User: What is the target, and where does the binder sit?

Advisor: The target is a CRM domain-containing protein from Bacilli. The binder, a nanobody, is modelled against a largely helical surface with an adjoining strand and loops. All structures and binding effects here are computed, not measured.

User: Here is the target: MLTGKQKHYLRGLAQTTKPLFQLGKNGLSEAYFEQIEEAIEKRELIKINLLQTTEVTVDELANFLKQHDNRIEIAQKIGRTLVIYKASRKEKYQKISTIVTKLGR

And the starting nanobody: QVQLQESGGGLVQAGGSLRLSCAVSGSTSGVAAYGWYRQAPGKQREFVASITSRGRTFYRDSVKGRFTISRDNAKNTVYLQMNSLKPEDTAVYYCNALVQSAEDSDTYPFYWGQGTQVTVSS

Predicted starting complex, target first:
Amino acid sequence: MLTGKQKHYLRGLAQTTKPLFQLGKNGLSEAYFEQIEEAIEKRELIKINLLQTTEVTVDELANFLKQHDNRIEIAQKIGRTLVIYKASRKEKYQKISTIVTKLGR
Amino acid sequence: QVQLQESGGGLVQAGGSLRLSCAVSGSTSGVAAYGWYRQAPGKQREFVASITSRGRTFYRDSVKGRFTISRDNAKNTVYLQMNSLKPEDTAVYYCNALVQSAEDSDTYPFYWGQGTQVTVSS
Repeated sequence: MLTGKQKHYLRGLAQTTKPLFQLGKNGLSEAYFEQIEEAIEKRELIKINLLQTTEVTVDELANFLKQHDNRIEIAQKIGRTLVIYKASRKEKYQKISTIVTKLGR
Repeated sequence: QVQLQESGGGLVQAGGSLRLSCAVSGSTSGVAAYGWYRQAPGKQREFVASITSRGRTFYRDSVKGRFTISRDNAKNTVYLQMNSLKPEDTAVYYCNALVQSAEDSDTYPFYWGQGTQVTVSS
């Protein structure tokens, strides 16, 4: 669970983060989740845009991701954009999480 | 807070059917989705199916077309209809509720039932 300070930091980073994924008419699937999981392991923070062609809501996307990986945290929900955070398990990718962990102390 | 109790597990032959029930009690305020998960011995707990508060469903690929999640709000019960069962479906099945926190809309704590055993013999 992210604290207010941790969210504030992540939301600041997200302002300059380009959307890495889109969600369109093909919807949610295990293949979609696997692509997100692979990316967030390396990047720790990613932005997803929901295209107008999807019926999935931002909340439903957040629910789906949490249900497949409880370690994924929601940093921000704005309109049709979702920002998610996950601390990498590999030390070489632990850049954002190093700061986030210190902010939770 | 929400409380969950599974029932309907048992021993069944391959190709058979079972219907799992999840009795929902306590406060359901903030429930965003209900789900079914399963855990086989020596394996990690894995997602099976979910149904959102809007009624949107999601399924693990290996169960699509065979399993159906549904909800009966009048009975406060979530169901998992399991058809065409295979030995690889053998696991403890858990009902789960994903609840959106009233204090922080970005936080989604999970609540779990105790589980019910499903065993599919060949």

Numbering is sequential along each chain. What does tryptophan in place of Thr107, in CDR3, do?

Advisor: This mutant is predicted to bind more weakly. Either side chain rests against target Met1, so the large ring finds no new partner. Nearby binder residues gain contact with target Lys66, while binder Arg54 loses packing against target Glu60. These shifts do not clearly explain the decline, and the starting design remains the incumbent.

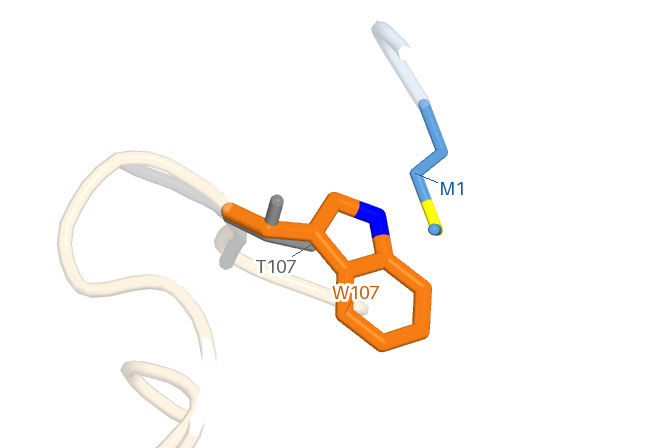
Tryptophan in place of Thr107 beside target Met1, with the old side chain gray, the new one orange and target residues blue. These views use one predicted model apiece and draw its polar contacts as dashes; only those that persist from model to model count as bonds in the text.

User: What about leucine in place of Phe110, also in CDR3?

Advisor: Predicted affinity is lower. Phenylalanine spans target Lys66, Gln67 and Asn70, whereas leucine reaches only Asn70. Binder Leu98 picks up the other two, but apparently cannot make up for the broad ring.

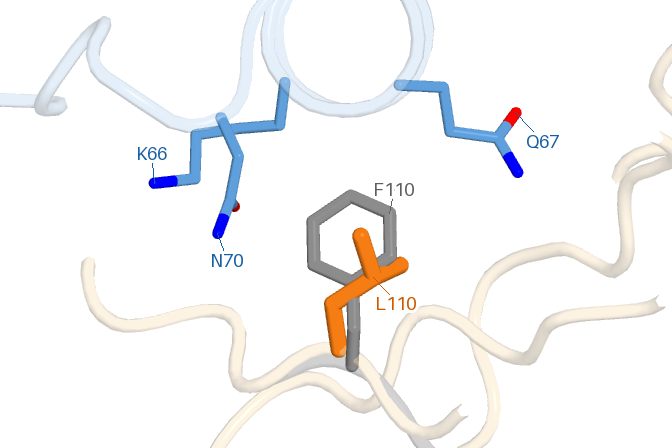
Leucine in place of Phe110, with target Lys66, Gln67 and Asn70.

User: And serine in place of Asp104 with histidine in place of Tyr108, both in CDR3?

Advisor: The calculation strongly disfavors the pair. In the incumbent, Asp104 forms a salt bridge with target Lys7, while Tyr108 hydrogen-bonds to target Asp59 and Lys77 and lies against Ile74. The mutant cannot be placed reliably, so its contacts are unknown, and neither replacement can be blamed alone.

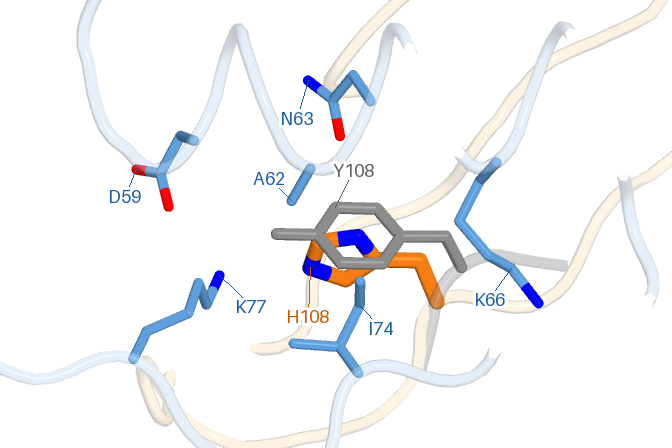
Histidine in place of Tyr108, with target residues including Asp59, Ile74 and Lys77.

User: Suppose serine in place of Asp104 comes with alanine in place of Ser50, in CDR2?

Advisor: This is expected to be a much weaker binder, again with no dependable binding geometry. Alanine lacks the hydroxyl that bonds to target Gln67, and serine lacks the charge that pairs with target Lys7. Either loss could matter.

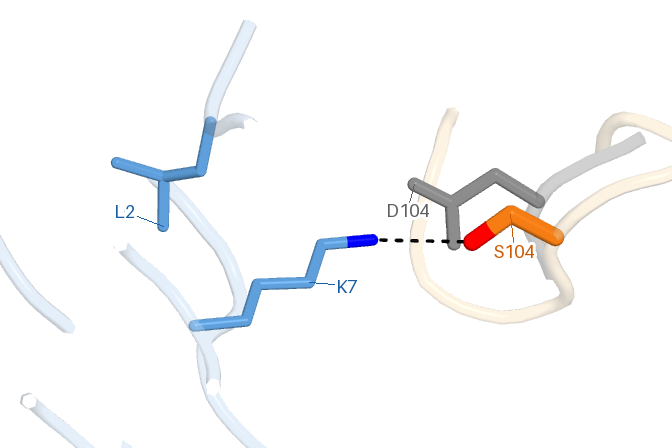
Serine in place of Asp104, with target Leu2 and Lys7.

User: How about serine in place of Thr52, in CDR2, with threonine in place of Asp106, in CDR3?

Advisor: This mutant is predicted to bind more tightly and becomes the incumbent. Ser52 only grazes target Glu60, to which Thr52 hydrogen-bonds. Thr106 trades salt bridges with target Lys7 and Arg11 for hydrogen bonds, and extends its packing along the target strand from Ile74 to Gln76 and Lys77. Binder Thr107 also gains a hydrogen bond to Lys7. Threonine's hydroxyl and methyl may suit this mixed surface, though the two replacements' contributions cannot be separated.

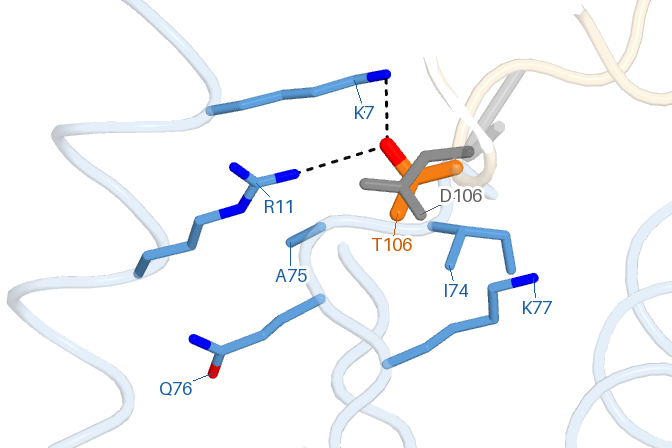
Threonine in place of Asp106, with target Lys7, Arg11 and Ile74 through Lys77.

User: What about threonine back in place of Ser52, plus leucine in place of Arg56, in CDR2?

Advisor: Predicted affinity is about the same, so the incumbent stays. Thr52 regains the hydrogen bond to target Glu60. Leucine still touches Glu60 but gives up arginine's salt bridge to it, along with contacts to target Glu55 and Val56. Gain and loss may cancel.

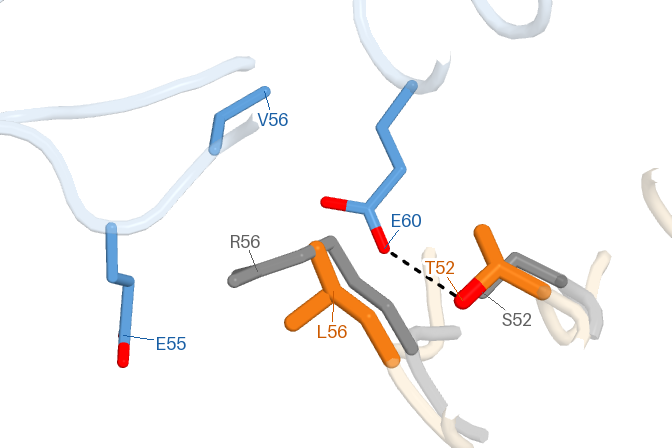
Leucine in place of Arg56 and threonine in place of Ser52, with target Glu55, Val56 and Glu60.

User: And arginine in place of Leu98, in CDR3?

Advisor: It is predicted to destabilize the complex greatly. Leucine nestles against target Asn63 and Lys66. Arginine adds hydrogen bonds to target Asn63 and Asn70, but brings a positive charge close to Lys66, and binder Thr106 and Phe110 each lose some packing. Repulsion and crowding probably outweigh the new bonds.

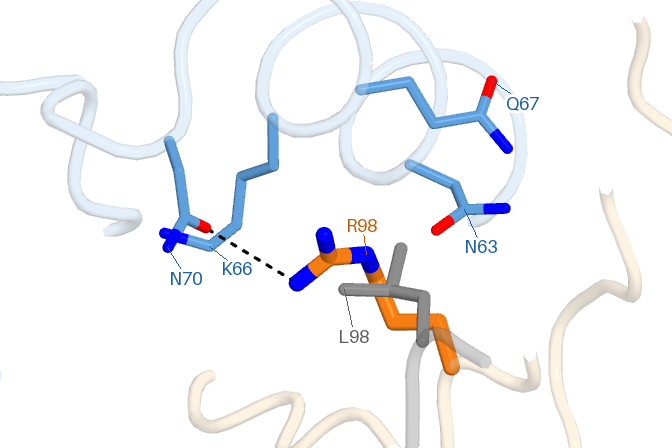
Arginine in place of Leu98, with target Asn63, Lys66, Gln67 and Asn70.

User: What happens with isoleucine in place of Phe58, in CDR2, and tyrosine in place of Asp104?

Advisor: Predicted affinity is far lower, and no trustworthy arrangement of the complex emerges. The pair removes both the ring lying against target Leu28 and Phe64 and the charge facing target Lys7. Every mutant lacking Asp104 so far fares badly, suggesting that its charge matters, although each carries a second replacement.

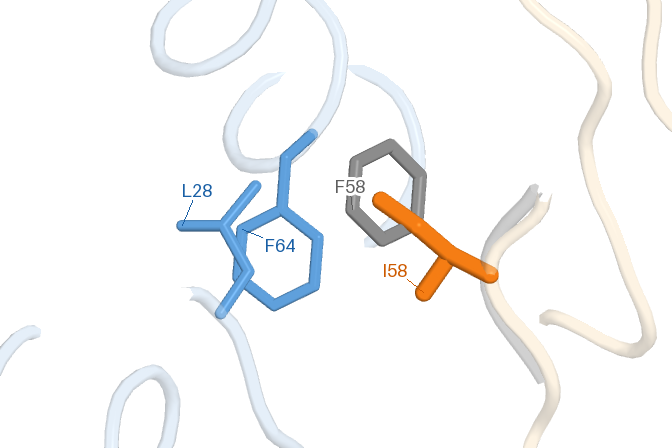
Isoleucine in place of Phe58, with target Leu28 and Phe64.

User: What about glutamine in place of Ala32, in CDR1?

Advisor: The calculation is essentially indifferent, and alanine stays. Glutamine packs against target Asn63, which alanine only brushes, but binder Arg56 loses its hydrogen bond to the backbone of target Glu55 and its contact with Val56, perhaps offsetting the gain.

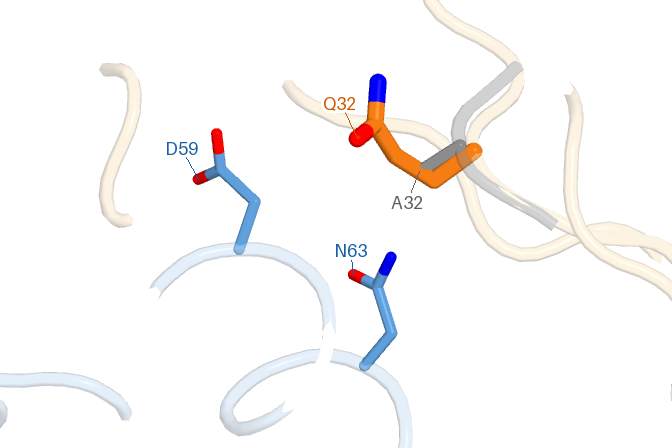
Glutamine in place of Ala32, with target Asp59 and Asn63.

User: And serine in place of Ala32?

Advisor: Serine is predicted to stabilize the complex and is carried forward. The faint contact with target Asn63 becomes hydrogen bonding through both serine's backbone and its side chain. Binder Ala33, Ser52 and Arg54 also settle against target Asn63, Glu60 and Thr57 respectively, though binder Tyr108 leaves target Lys66. A short polar group seems to fit Asn63 better than glutamine's longer one.

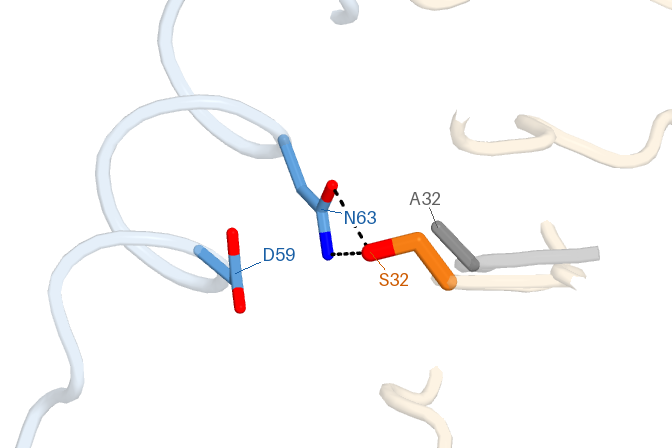
Serine in place of Ala32, with target Asp59 and Asn63.

User: How does leucine in place of Arg56 fare with glutamate in place of Pro109, in CDR3?

Advisor: The pair is favored by the calculation and joins the incumbent. Leucine again keeps only packing against target Glu60, giving up the salt bridge and the contacts with target Glu55 and Val56. Glu109 just skims target Met1, where proline has no lasting contact. Binder Tyr108 regains target Lys66 but loses its bond to Asp59. These contacts do not explain the gain, and neither replacement appears alone.

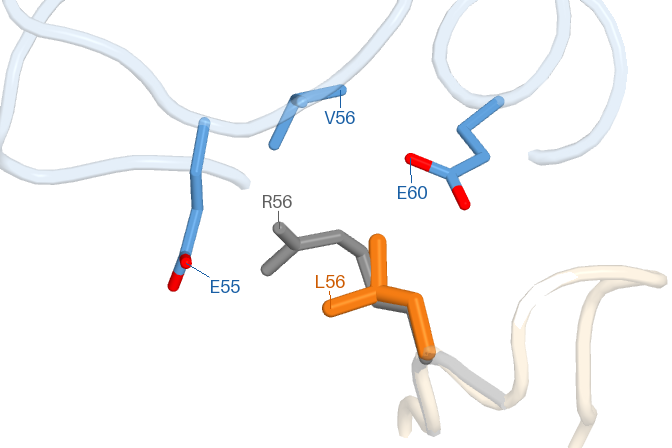
Leucine in place of Arg56, with target Glu55, Val56 and Glu60.

User: What about serine in place of Ala33, in CDR1?

Advisor: The mutant is expected to be a weaker binder. Serine keeps alanine's contact with target Asn63 and adds a hydrogen bond to target Gln67, as do binder Tyr37 and Asn96. However, binder Ser50 loses its own bond to Gln67, and Arg54 and Tyr108 lose some packing. The extra hydroxyl may disturb an already suitable network.

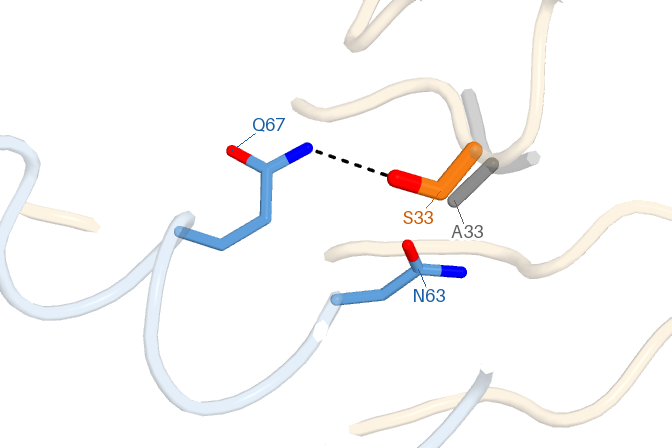
Serine in place of Ala33, with target Asn63 and Gln67.

User: And lysine in place of Ser52?

Advisor: It is predicted to bind far more weakly. Serine hydrogen-bonds to target Glu60, whereas lysine lies against it without forming a salt bridge and reaches on to target Asn63 and Gln67. Elsewhere, binder Gln100 loses its bond to target Asp59, and binder Asp104 its salt bridge to target Arg11. The long side chain probably shifts the wider interface.

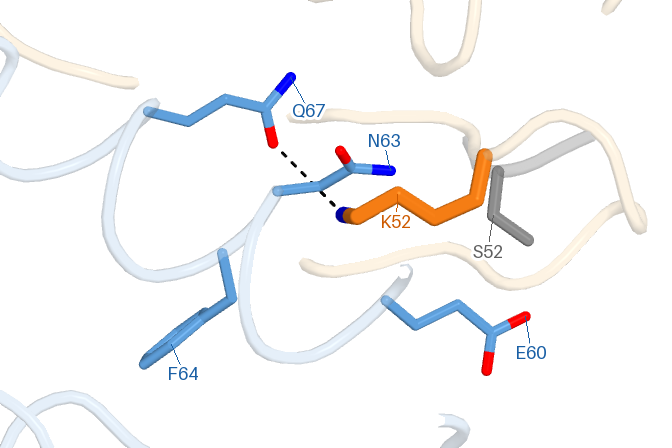
Lysine in place of Ser52, with target Glu60, Asn63, Phe64 and Gln67.

User: What of tyrosine in place of Arg54 with tryptophan in place of Phe58, both in CDR2?

Advisor: Together they are predicted to destabilize the complex. Arginine pairs with target Glu60, bonds to the Glu55 backbone and touches Thr57, while tyrosine hardly reaches Asp59 and Glu60. Tryptophan keeps phenylalanine's contacts with target Leu28, Ser29 and Phe64 but loses His68. Removing a positive charge from this acidic patch is a plausible cause, though the larger ring may contribute.

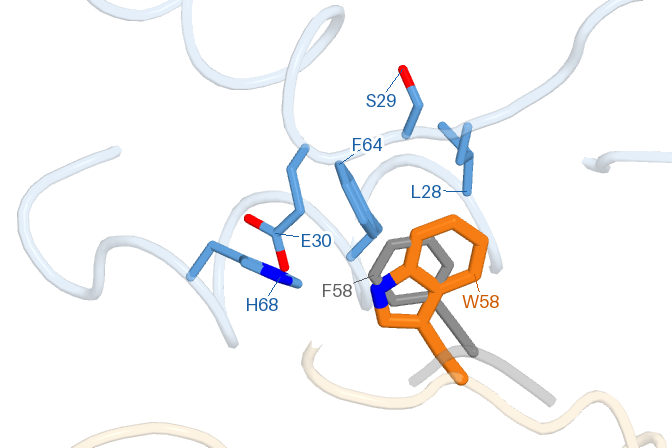
Tryptophan in place of Phe58, with target Leu28, Ser29, Glu30, Phe64 and His68.

User: How about tyrosine in place of Thr106?

Advisor: The calculation disfavors it. Tyrosine keeps the strand contacts and adds target Ala75, but forfeits threonine's hydrogen bonds to target Lys7 and Arg11. Binder Gln100 also loses its bond to target Asp59. Extra packing apparently does not repay those losses.

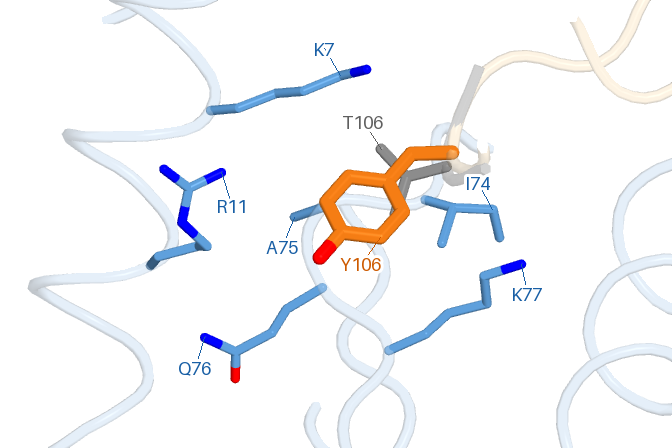
Tyrosine in place of Thr106, with target Lys7, Arg11 and Ile74 through Lys77.

User: And phenylalanine in place of the binder's Ser29, in CDR1?

Advisor: Predicted affinity is essentially unchanged, so serine stays. Neither side chain makes a persistent contact with the target, which probably explains why.

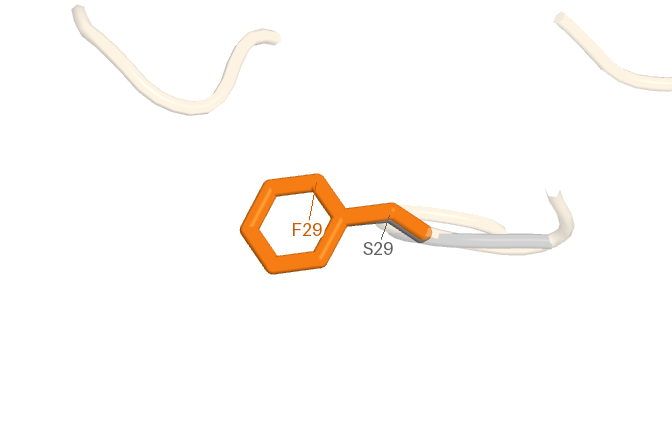
Phenylalanine in place of binder Ser29, with no target residue near enough to draw.

User: Which design is best overall?

Advisor: The incumbent, with serine in place of both Ala32 and Thr52, leucine in place of Arg56, threonine in place of Asp106 and glutamate in place of Pro109. It is predicted to bind far more tightly than the start, with a confidently modelled interface.

Its sequence is: QVQLQESGGGLVQAGGSLRLSCAVSGSTSGVSAYGWYRQAPGKQREFVASISSRGLTFYRDSVKGRFTISRDNAKNTVYLQMNSLKPEDTAVYYCNALVQSAEDSTTYEFYWGQGTQVTVSS

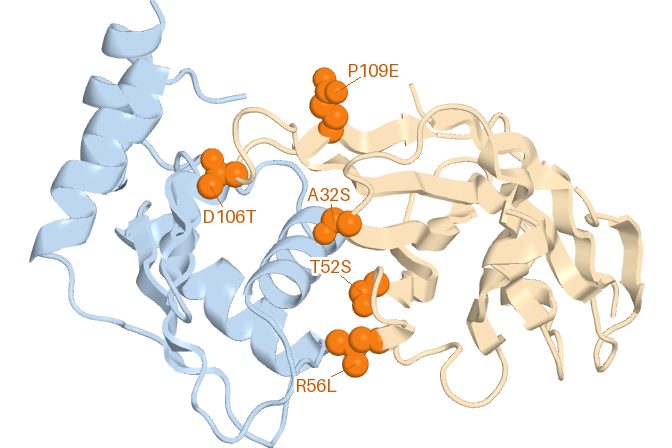
The whole final complex, with the target pale blue, the binder pale orange and side chains that differ from the start as orange spheres.

User: So what does this target want from a binder?

Advisor: Along the target's central helix, the predictions favor small binder residues: Ser32 and Ala33 at Asn63, Ser52 at Glu60, and probably Ser50 at Gln67. Around target Lys66, they favor nonpolar Leu98 and aromatic Phe110. At target Lys7 and Arg11, they favor a compact hydrogen-bonding residue such as Thr106.

Paired replacements suggest, less firmly, keeping the binder's acidic Asp104 at that basic patch, basic Arg54 at target Glu60, and the rings of Phe58 and Tyr108 at target Phe64 and Ile74 respectively. Framework Tyr37 and Phe47 also cover target Gln67, though no mutant tests them.

The predictions disfavor long, positively charged side chains at binder positions 52 and 98, bulky rings at 106 and 107, a hydroxyl at 33, and loss of the ring at 110. A new hydrogen bond seems to help only when the surrounding interface stays largely intact.